Biochemist: The target is Immunity protein 22 from Flavobacteriaceae, with this sequence: MDYLDKIFLWLGKTNKSQKQFDEYFELDYSEDIDNRKICGFCKDIGKKWYDEDFIGYLRFNEEMTVQTILEQVPISQDDIDKVLDKCKELKIEFVNSVYWYSGEIETPSFSKKYNDLSYIGEYNLD

The starting minibinder is: GRELVLEIELPNGGTLTITARRTYSGRRAYFVHIDAPGHLDPMRVPEREYAKALPRILRRAEEVSQ

The predicted pose of the binder on its target:
């Protein structure tokens, strides 16, 4: 069983520049494996590497509602209301950033910040 | 490096640019920049999602070029 039909979803607000936001995901492909930098996402999921074929992200210069940003996320329409309900629970209304990942990871924490964003849950890929 | 996939001038003088680079697996990662007055909306989309994402990207570019 793989996680290719599911996404882990994070969303929220960040004041990071586009470059700072992107650096969180940047993998070090240097040949010196023992001295490779471990990016922020890898650290946050407890791994030395992630599969960049399964990452997507958006960083907007403006805030929007959760419902609006979800229009740009490859999430099943059947799961939209579940995300909205979870965001109400987490007191998240206006956001400027979102990312999703389909690789195998341990369940992220709802109380931890990931690239300044909040973990929302695991949902069906569109 | 990155190769150009698409470049479109937007009505208000901005630009939609999509570039791609190969990941370790040989698949593409697509990088989207909508550079319009007052907007810079960077996106990253993996290859498997690109075909479905493209209409959404184009709709966003139209919205910000109003």
């Amino acid at each position: 069983m793989d996680y290719l039909d599911k996404i882990f979803l994070w969303l929220g607000k960040t004041n990071k520049s586009q470059k700072q936001f992107d650096e969180y995901f940047e993998l070090d492909y240097s040949e010196d494996i023992d001295n490779r930098k471990i990016c922020g996402f890898c650290k946050d999921i407890g791994k030395k590497w992630y599969d960049e074929d399964f990452i997507g992200y958006l960083r907007f210069n403006e805030e929007m509602t959760v419902q609006t940003i979800l229009e740009q996320v490859p999430i099943s329409q059947d799961d939209i209301d579940k995300v909205l309900d979870k965001c109400k629970e987490l007191k998240i209304e206006f956001v400027n950033s979102v990312y999703w990942y389909s690789g195998e990871i341990e369940t992220p924490s709802f109380s931890k910040k990931y690239n300044d964003l909040s973990y929302i849950g695991e949902y069906n890929l569109d | 490096g990155r190769e150009l996939v698409l470049e479109i001038e937007l009505p208000n003088g901005g630009t939609l640019t999509i570039t791609a680079r190969r990941t370790y697996s040989g698949r593409r990662a697509y990088f989207v920049h909508i550079d319009a007055p007052g907007h810079l909306d960077p996106m990253r989309v993996p290859e498997r999602e690109y075909a479905k994402a493209l209409p959404r990207i184009l709709r966003r570019a139209e919205e910000v070029s109003q």

Structural biologist: Every structure and binding effect here is a computed best guess, not a measurement.

Biochemist: Is M43→E in the binder bad news for binding?

Structural biologist: M43, on the binder's fourth strand, rests against target L58 and F60. Yes, predicted binding suffers badly. No reliable bound arrangement emerges, probably because burying a charge against those hydrophobic side chains is costly. The starting design remains the baseline.

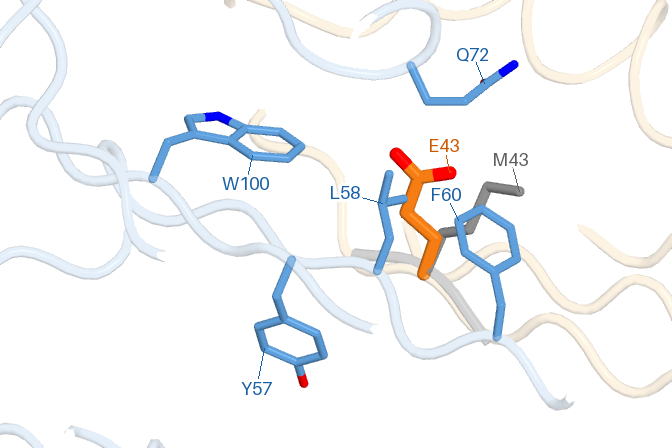
M43→E is overlaid on the earlier pose near target L58 and F60, with the old side chain gray, the new one orange and target residues blue. Here and below, any dashes link polar atoms that lie close in one sampled model; the discussion ignores those that don't recur across predictions.

Biochemist: How is binding affected by R21→E?

Structural biologist: R21, on the second strand, forms a salt bridge with target E52. The predicted effect is positive, and this becomes the baseline. E21 has no stable target contact, but binder Y24 gains a backbone hydrogen bond to target E52, and binder L40 gains backbone pairing and packing with target N61. Binder R48 loses its bond to target L4, and binder E49 its packing against target W100. The benefit may come from the interface settling differently.

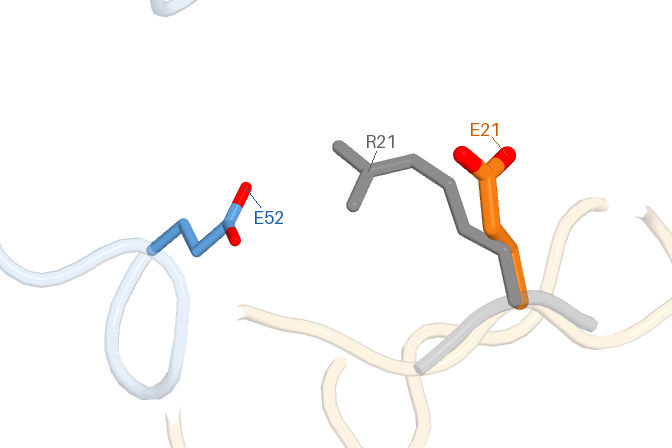
R21→E is shown with target E52.

Biochemist: Where does M43→E stand against this new baseline?

Structural biologist: The methionine still lies against target L58 and F60. The variant is predicted to fall far behind. It has no convincing docked position, presumably owing to the same buried charge, so M43 stays.

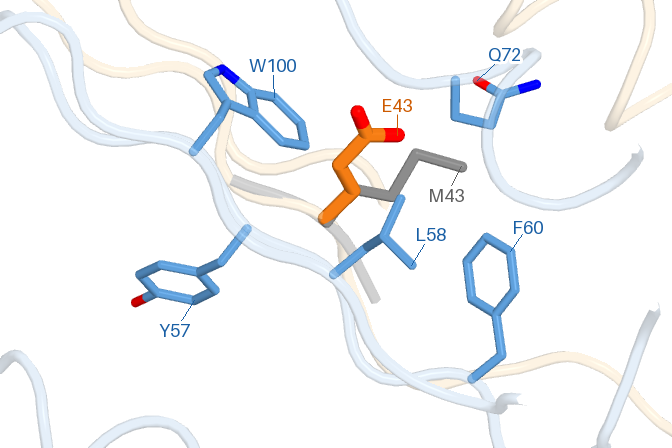
M43→E is overlaid on the earlier pose near target L58 and F60.

Biochemist: Does R48→W spell trouble for binding?

Structural biologist: R48, on the binder's helix, has a salt bridge to target D2, packing with F54 and a hydrogen bond to S102. Yes, modelled binding drops sharply, and R48 stays. Tryptophan touches target F54, P74 and L125 and bonds to the D53 backbone. Binder R60 gains packing, but binder H39 and L40 lose contacts with target E62 and N61. The bulky ring may shift the binder at the fourth strand's expense.

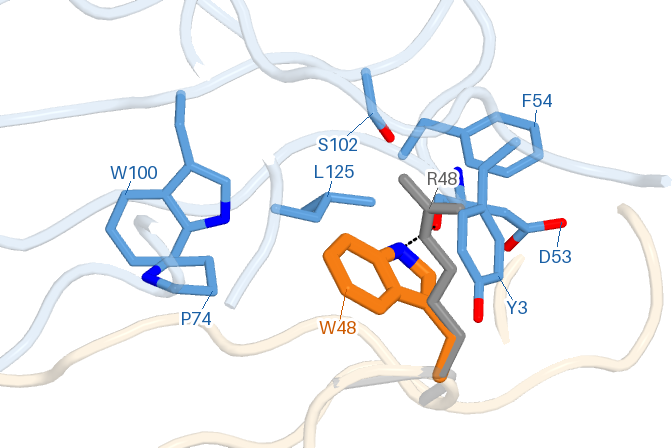
R48→W is shown with target D53, F54, P74, S102 and L125.

Biochemist: What does P42→D do to binding?

Structural biologist: P42, on the fourth strand, touches target Q18 and shares a backbone hydrogen bond with target R59. Predicted binding improves, and the change joins the baseline. Aspartate keeps the Q18 contact and the backbone bond but loses proline's packing against R59, while binder R60 gains contact with target F60. A less constrained strand, or a negative charge near target R59, could explain the gain.

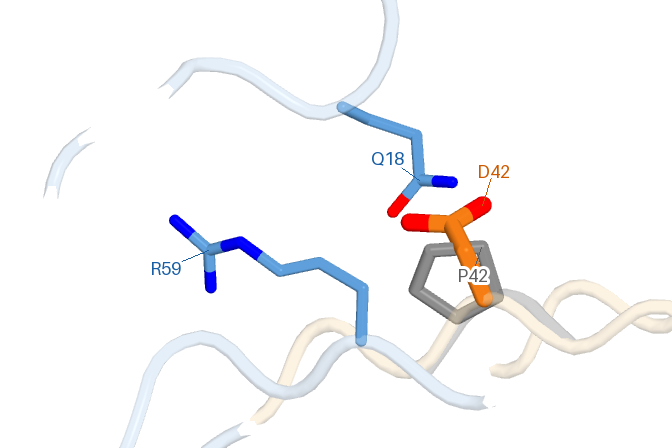
P42→D is shown with target Q18 and R59.

Biochemist: Where does L40→E + R56→A stand relative to the baseline?

Structural biologist: L40 packs and hydrogen-bonds with target N61, while R56, on the helix, contacts target Q72 and forms a salt bridge with D126. The pair is predicted to trail, so neither is kept. The backbone bonds and Q72 contact survive, but the N61 packing and the salt bridge go. Either loss could be responsible.

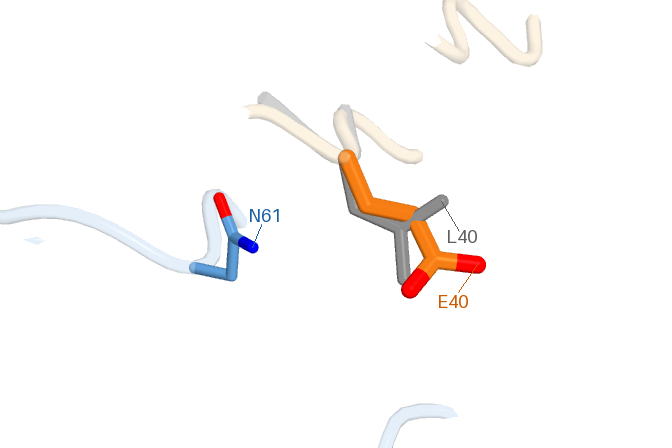
L40→E is shown with target N61.

Biochemist: Is F31→L + E49→R bad news?

Structural biologist: F31, on the third strand, grazes target Y57. E49, on the helix, lies against target P74 and hydrogen-bonds to W100. Yes, predicted binding suffers, and both changes are dropped. L31 has no lasting target contact, and R49 only brushes target P74, L125 and D126. Losing the W100 bond may outweigh new contacts from binder Y24 and P46, though this round cannot separate the two changes.

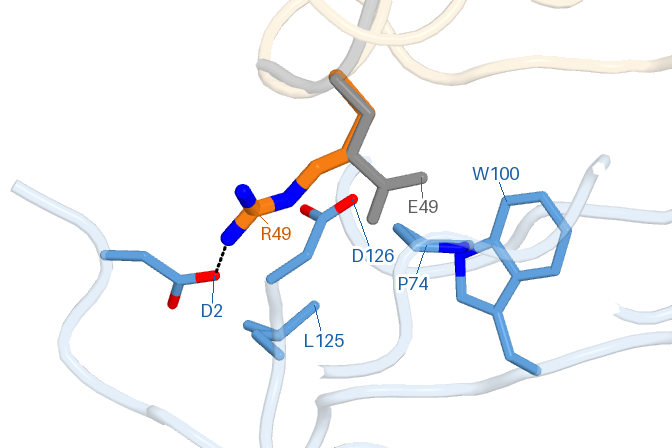
E49→R is shown with target P74, W100, L125 and D126.

Biochemist: How does M43→E affect binding with D42 now in the binder?

Structural biologist: M43 again sits against target L58 and F60. The predicted effect is strongly negative, so methionine stays. Once more no dependable complex forms in the prediction, consistent with a greasy patch that rejects a carboxylate.

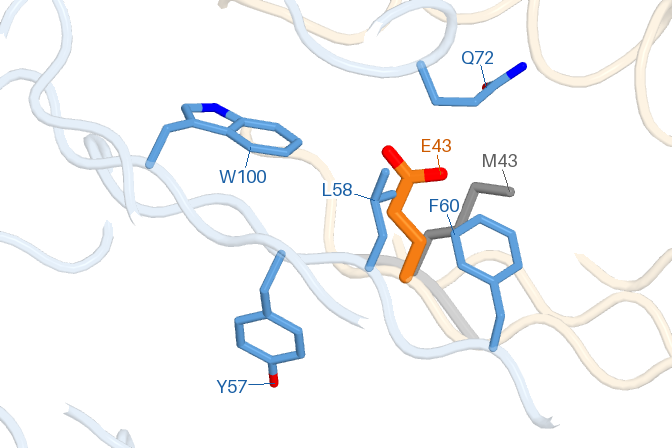
M43→E is overlaid on the earlier pose near target L58 and F60.

Biochemist: How does T17→I compare with the baseline?

Structural biologist: T17, on the second strand, has no consistent contact with the target. Predicted binding is about level, and the baseline stands. Isoleucine finds no partner either, which probably explains why the swap matters so little.

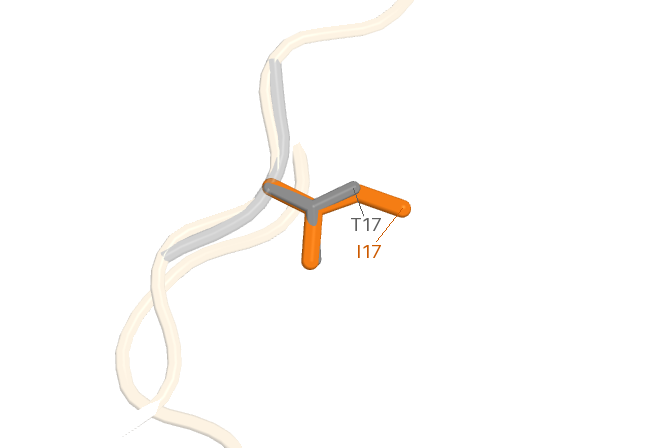
T17→I is shown with no target residue close enough to draw.

Biochemist: Does I57→M hurt binding?

Structural biologist: I57, on the helix, only skims target Q72. Yes, binding is expected to weaken, so I57 stays. Methionine skims the same residue, and binder P46 gains contact with target D53. These contacts do not explain the decline.

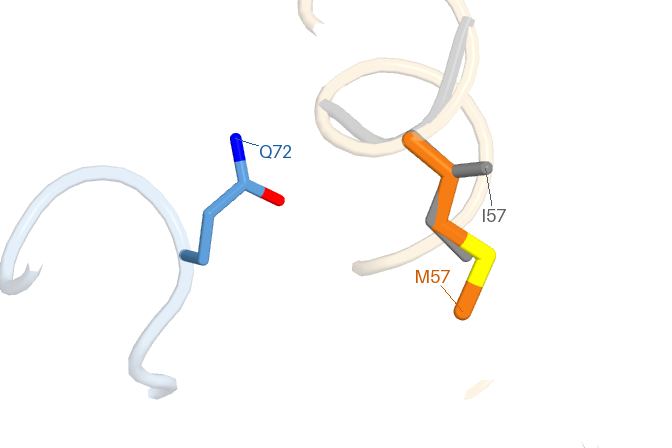
I57→M is shown with target Q72.

Biochemist: How is binding affected by D41→P?

Structural biologist: D41, on the fourth strand, leans on target F60. Predicted binding is much worse, and the change is discarded. Proline still touches F60, but binder M43 no longer does, and binder L40 loses its backbone pairing and packing with target N61. Proline's ring restricts the backbone and probably distorts this stretch of strand.

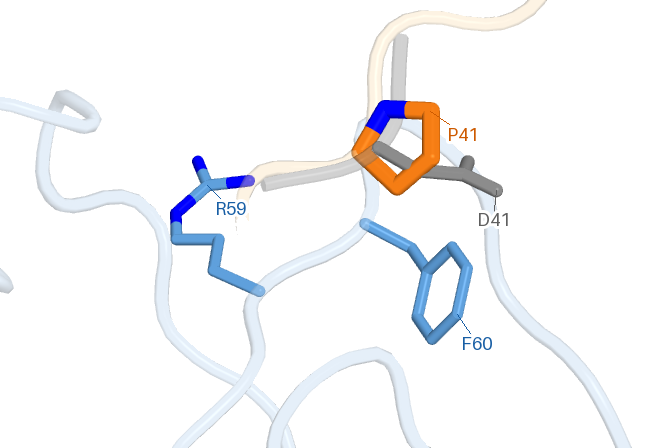
D41→P is shown with target R59 and F60.

Biochemist: And where does D41→A stand?

Structural biologist: The aspartate starts from that same contact with target F60. The variant comes out about level in predicted binding and is not adopted. Alanine keeps the contact. Binder R48 gains a bond to target S102 and binder E49 packs against target W100, while binder R60 leaves target F60. The charge at position 41 appears dispensable.

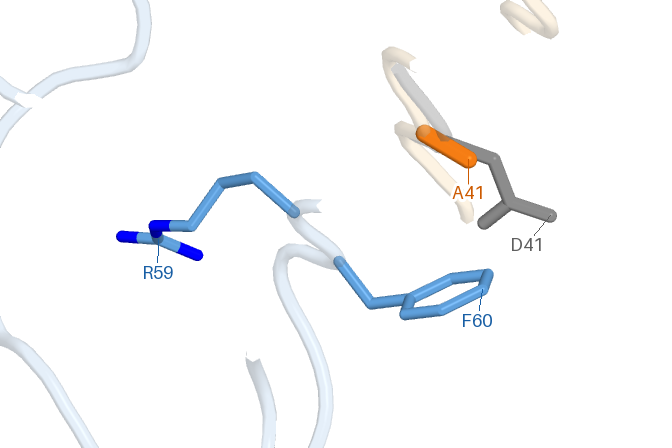
D41→A is shown with target R59 and F60.

Biochemist: Is D42→E bad for binding?

Structural biologist: D42 touches target Q18 and pairs with the backbone of target R59. No, the prediction is roughly neutral, and D42 stays. Glutamate preserves both contacts and the charge, so its extra length seems unimportant.

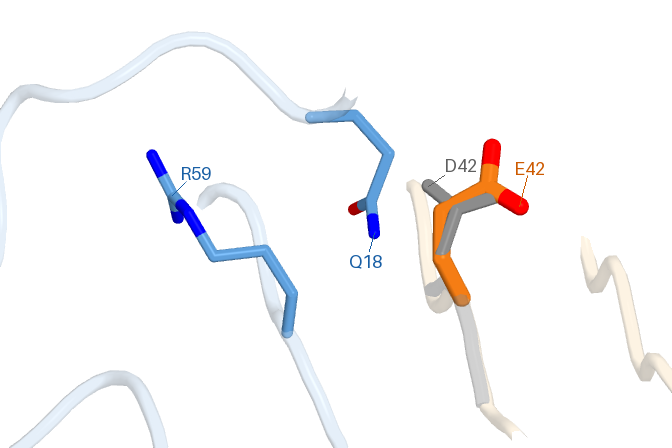
D42→E is shown with target Q18 and R59.

Biochemist: What effect does R60→Q have?

Structural biologist: R60, on the helix, rests on target F60 and forms a salt bridge with target E62. Computed binding declines, so arginine stays. Glutamine keeps the packing but cannot make the salt bridge, a likely cause of the drop. Contacts between binder residues 38 to 41 and target N61 and E62 also reshuffle, with binder H39 losing its hydrogen bond to target E62.

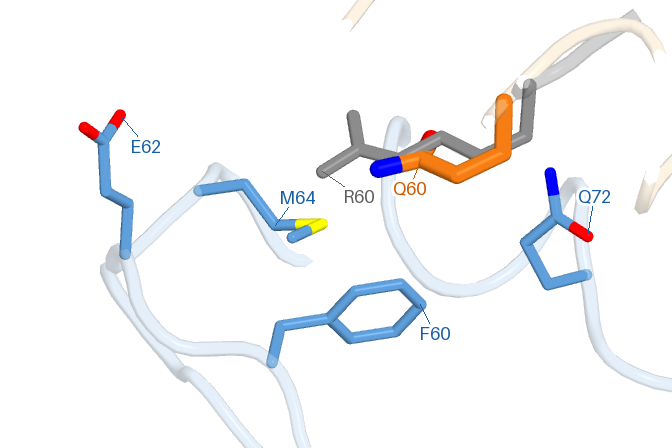
R60→Q is shown with target F60, E62, M64 and Q72.

Biochemist: Where does R44→P stand against the baseline?

Structural biologist: R44, on the fourth strand, lies against target I55 and Y57, hydrogen-bonds to the backbone of target E52, and pairs its own backbone with that of Y57. The variant is far behind in predicted binding, so R44 stays. No trustworthy placement on the target emerges. Proline has no backbone amide hydrogen and cannot match arginine's reach, so it probably disrupts both the strand pairing and the side-chain contacts.

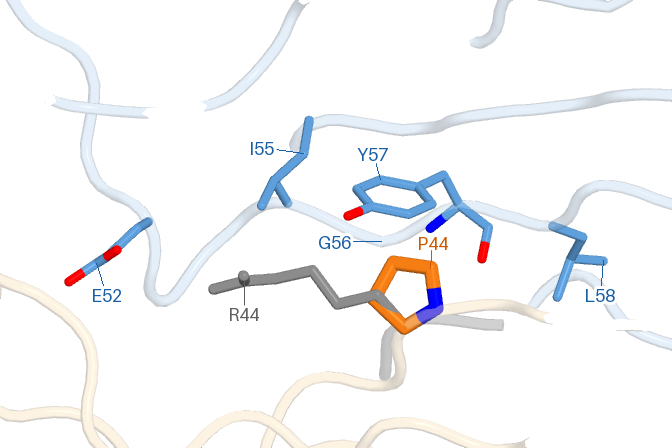
R44→P is overlaid on the earlier pose near target E52, I55 and Y57.

Biochemist: Is D41→S + E49→Q bad news for binding?

Structural biologist: D41 touches target F60, while E49 touches target P74 and hydrogen-bonds to W100. No, predicted binding rises, and both changes are kept. Those contacts persist, and Q49 adds a hydrogen bond to target Y3. Binder H39 and L40 gain contacts with target E62, and binder K52 with target D126, while binder M43 and R60 come off target F60. An amide can both donate and accept hydrogen bonds, which may suit this site, but neither change can be credited alone.

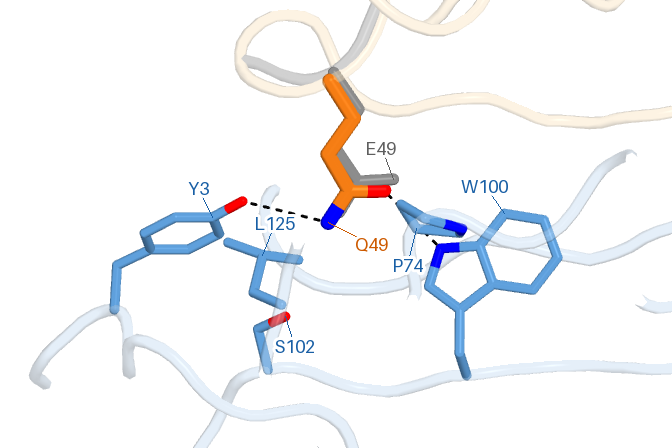
E49→Q is shown with target Y3, P74 and W100.

Biochemist: Which design is best overall?

Structural biologist: The one carrying R21→E + D41→S + P42→D + E49→Q. It is predicted to bind far better than the start, and its interface is modelled with confidence. Its sequence is: GRELVLEIELPNGGTLTITAERTYSGRRAYFVHIDAPGHLSDMRVPERQYAKALPRILRRAEEVSQ

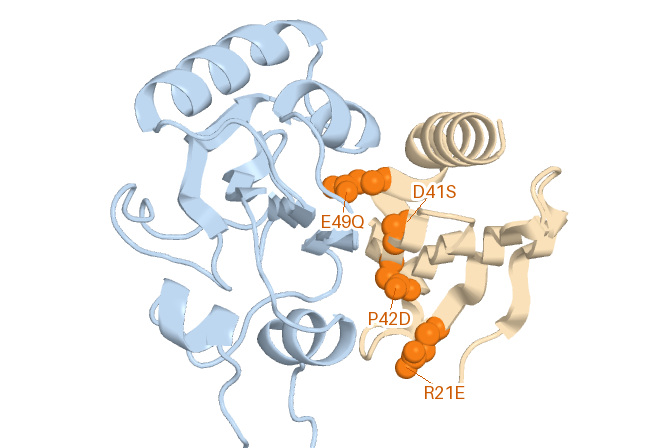
The final complex has the target in pale blue and the binder in pale orange, with side chains that differ from the start as orange spheres.

Biochemist: So what does this target want from a binder?

Structural biologist: The predictions favor a strand that pairs with the target's backbone, joining binder positions 40, 42 and 44 to target N61, R59 and Y57. Along it, they favor hydrophobic methionine at 43 against target L58, arginine at 44 near target E52, and either acidic residue over proline at 42. Position 41 accepts small side chains such as aspartate, alanine or serine.

On the helix, they favor arginine at 60 opposite target E62, arginine over tryptophan at 48 and isoleucine over methionine at 57. Paired changes give weaker support for leucine at 40, arginine at 56 opposite target D126, and glutamine at 49 reaching target Y3 and W100.

The largest predicted penalties come from glutamate at 43, proline at 41 or 44, and tryptophan at 48. Not every salt bridge is worth keeping, though: at binder position 21, the predictions prefer a glutamate with no partner to an arginine paired with target E52.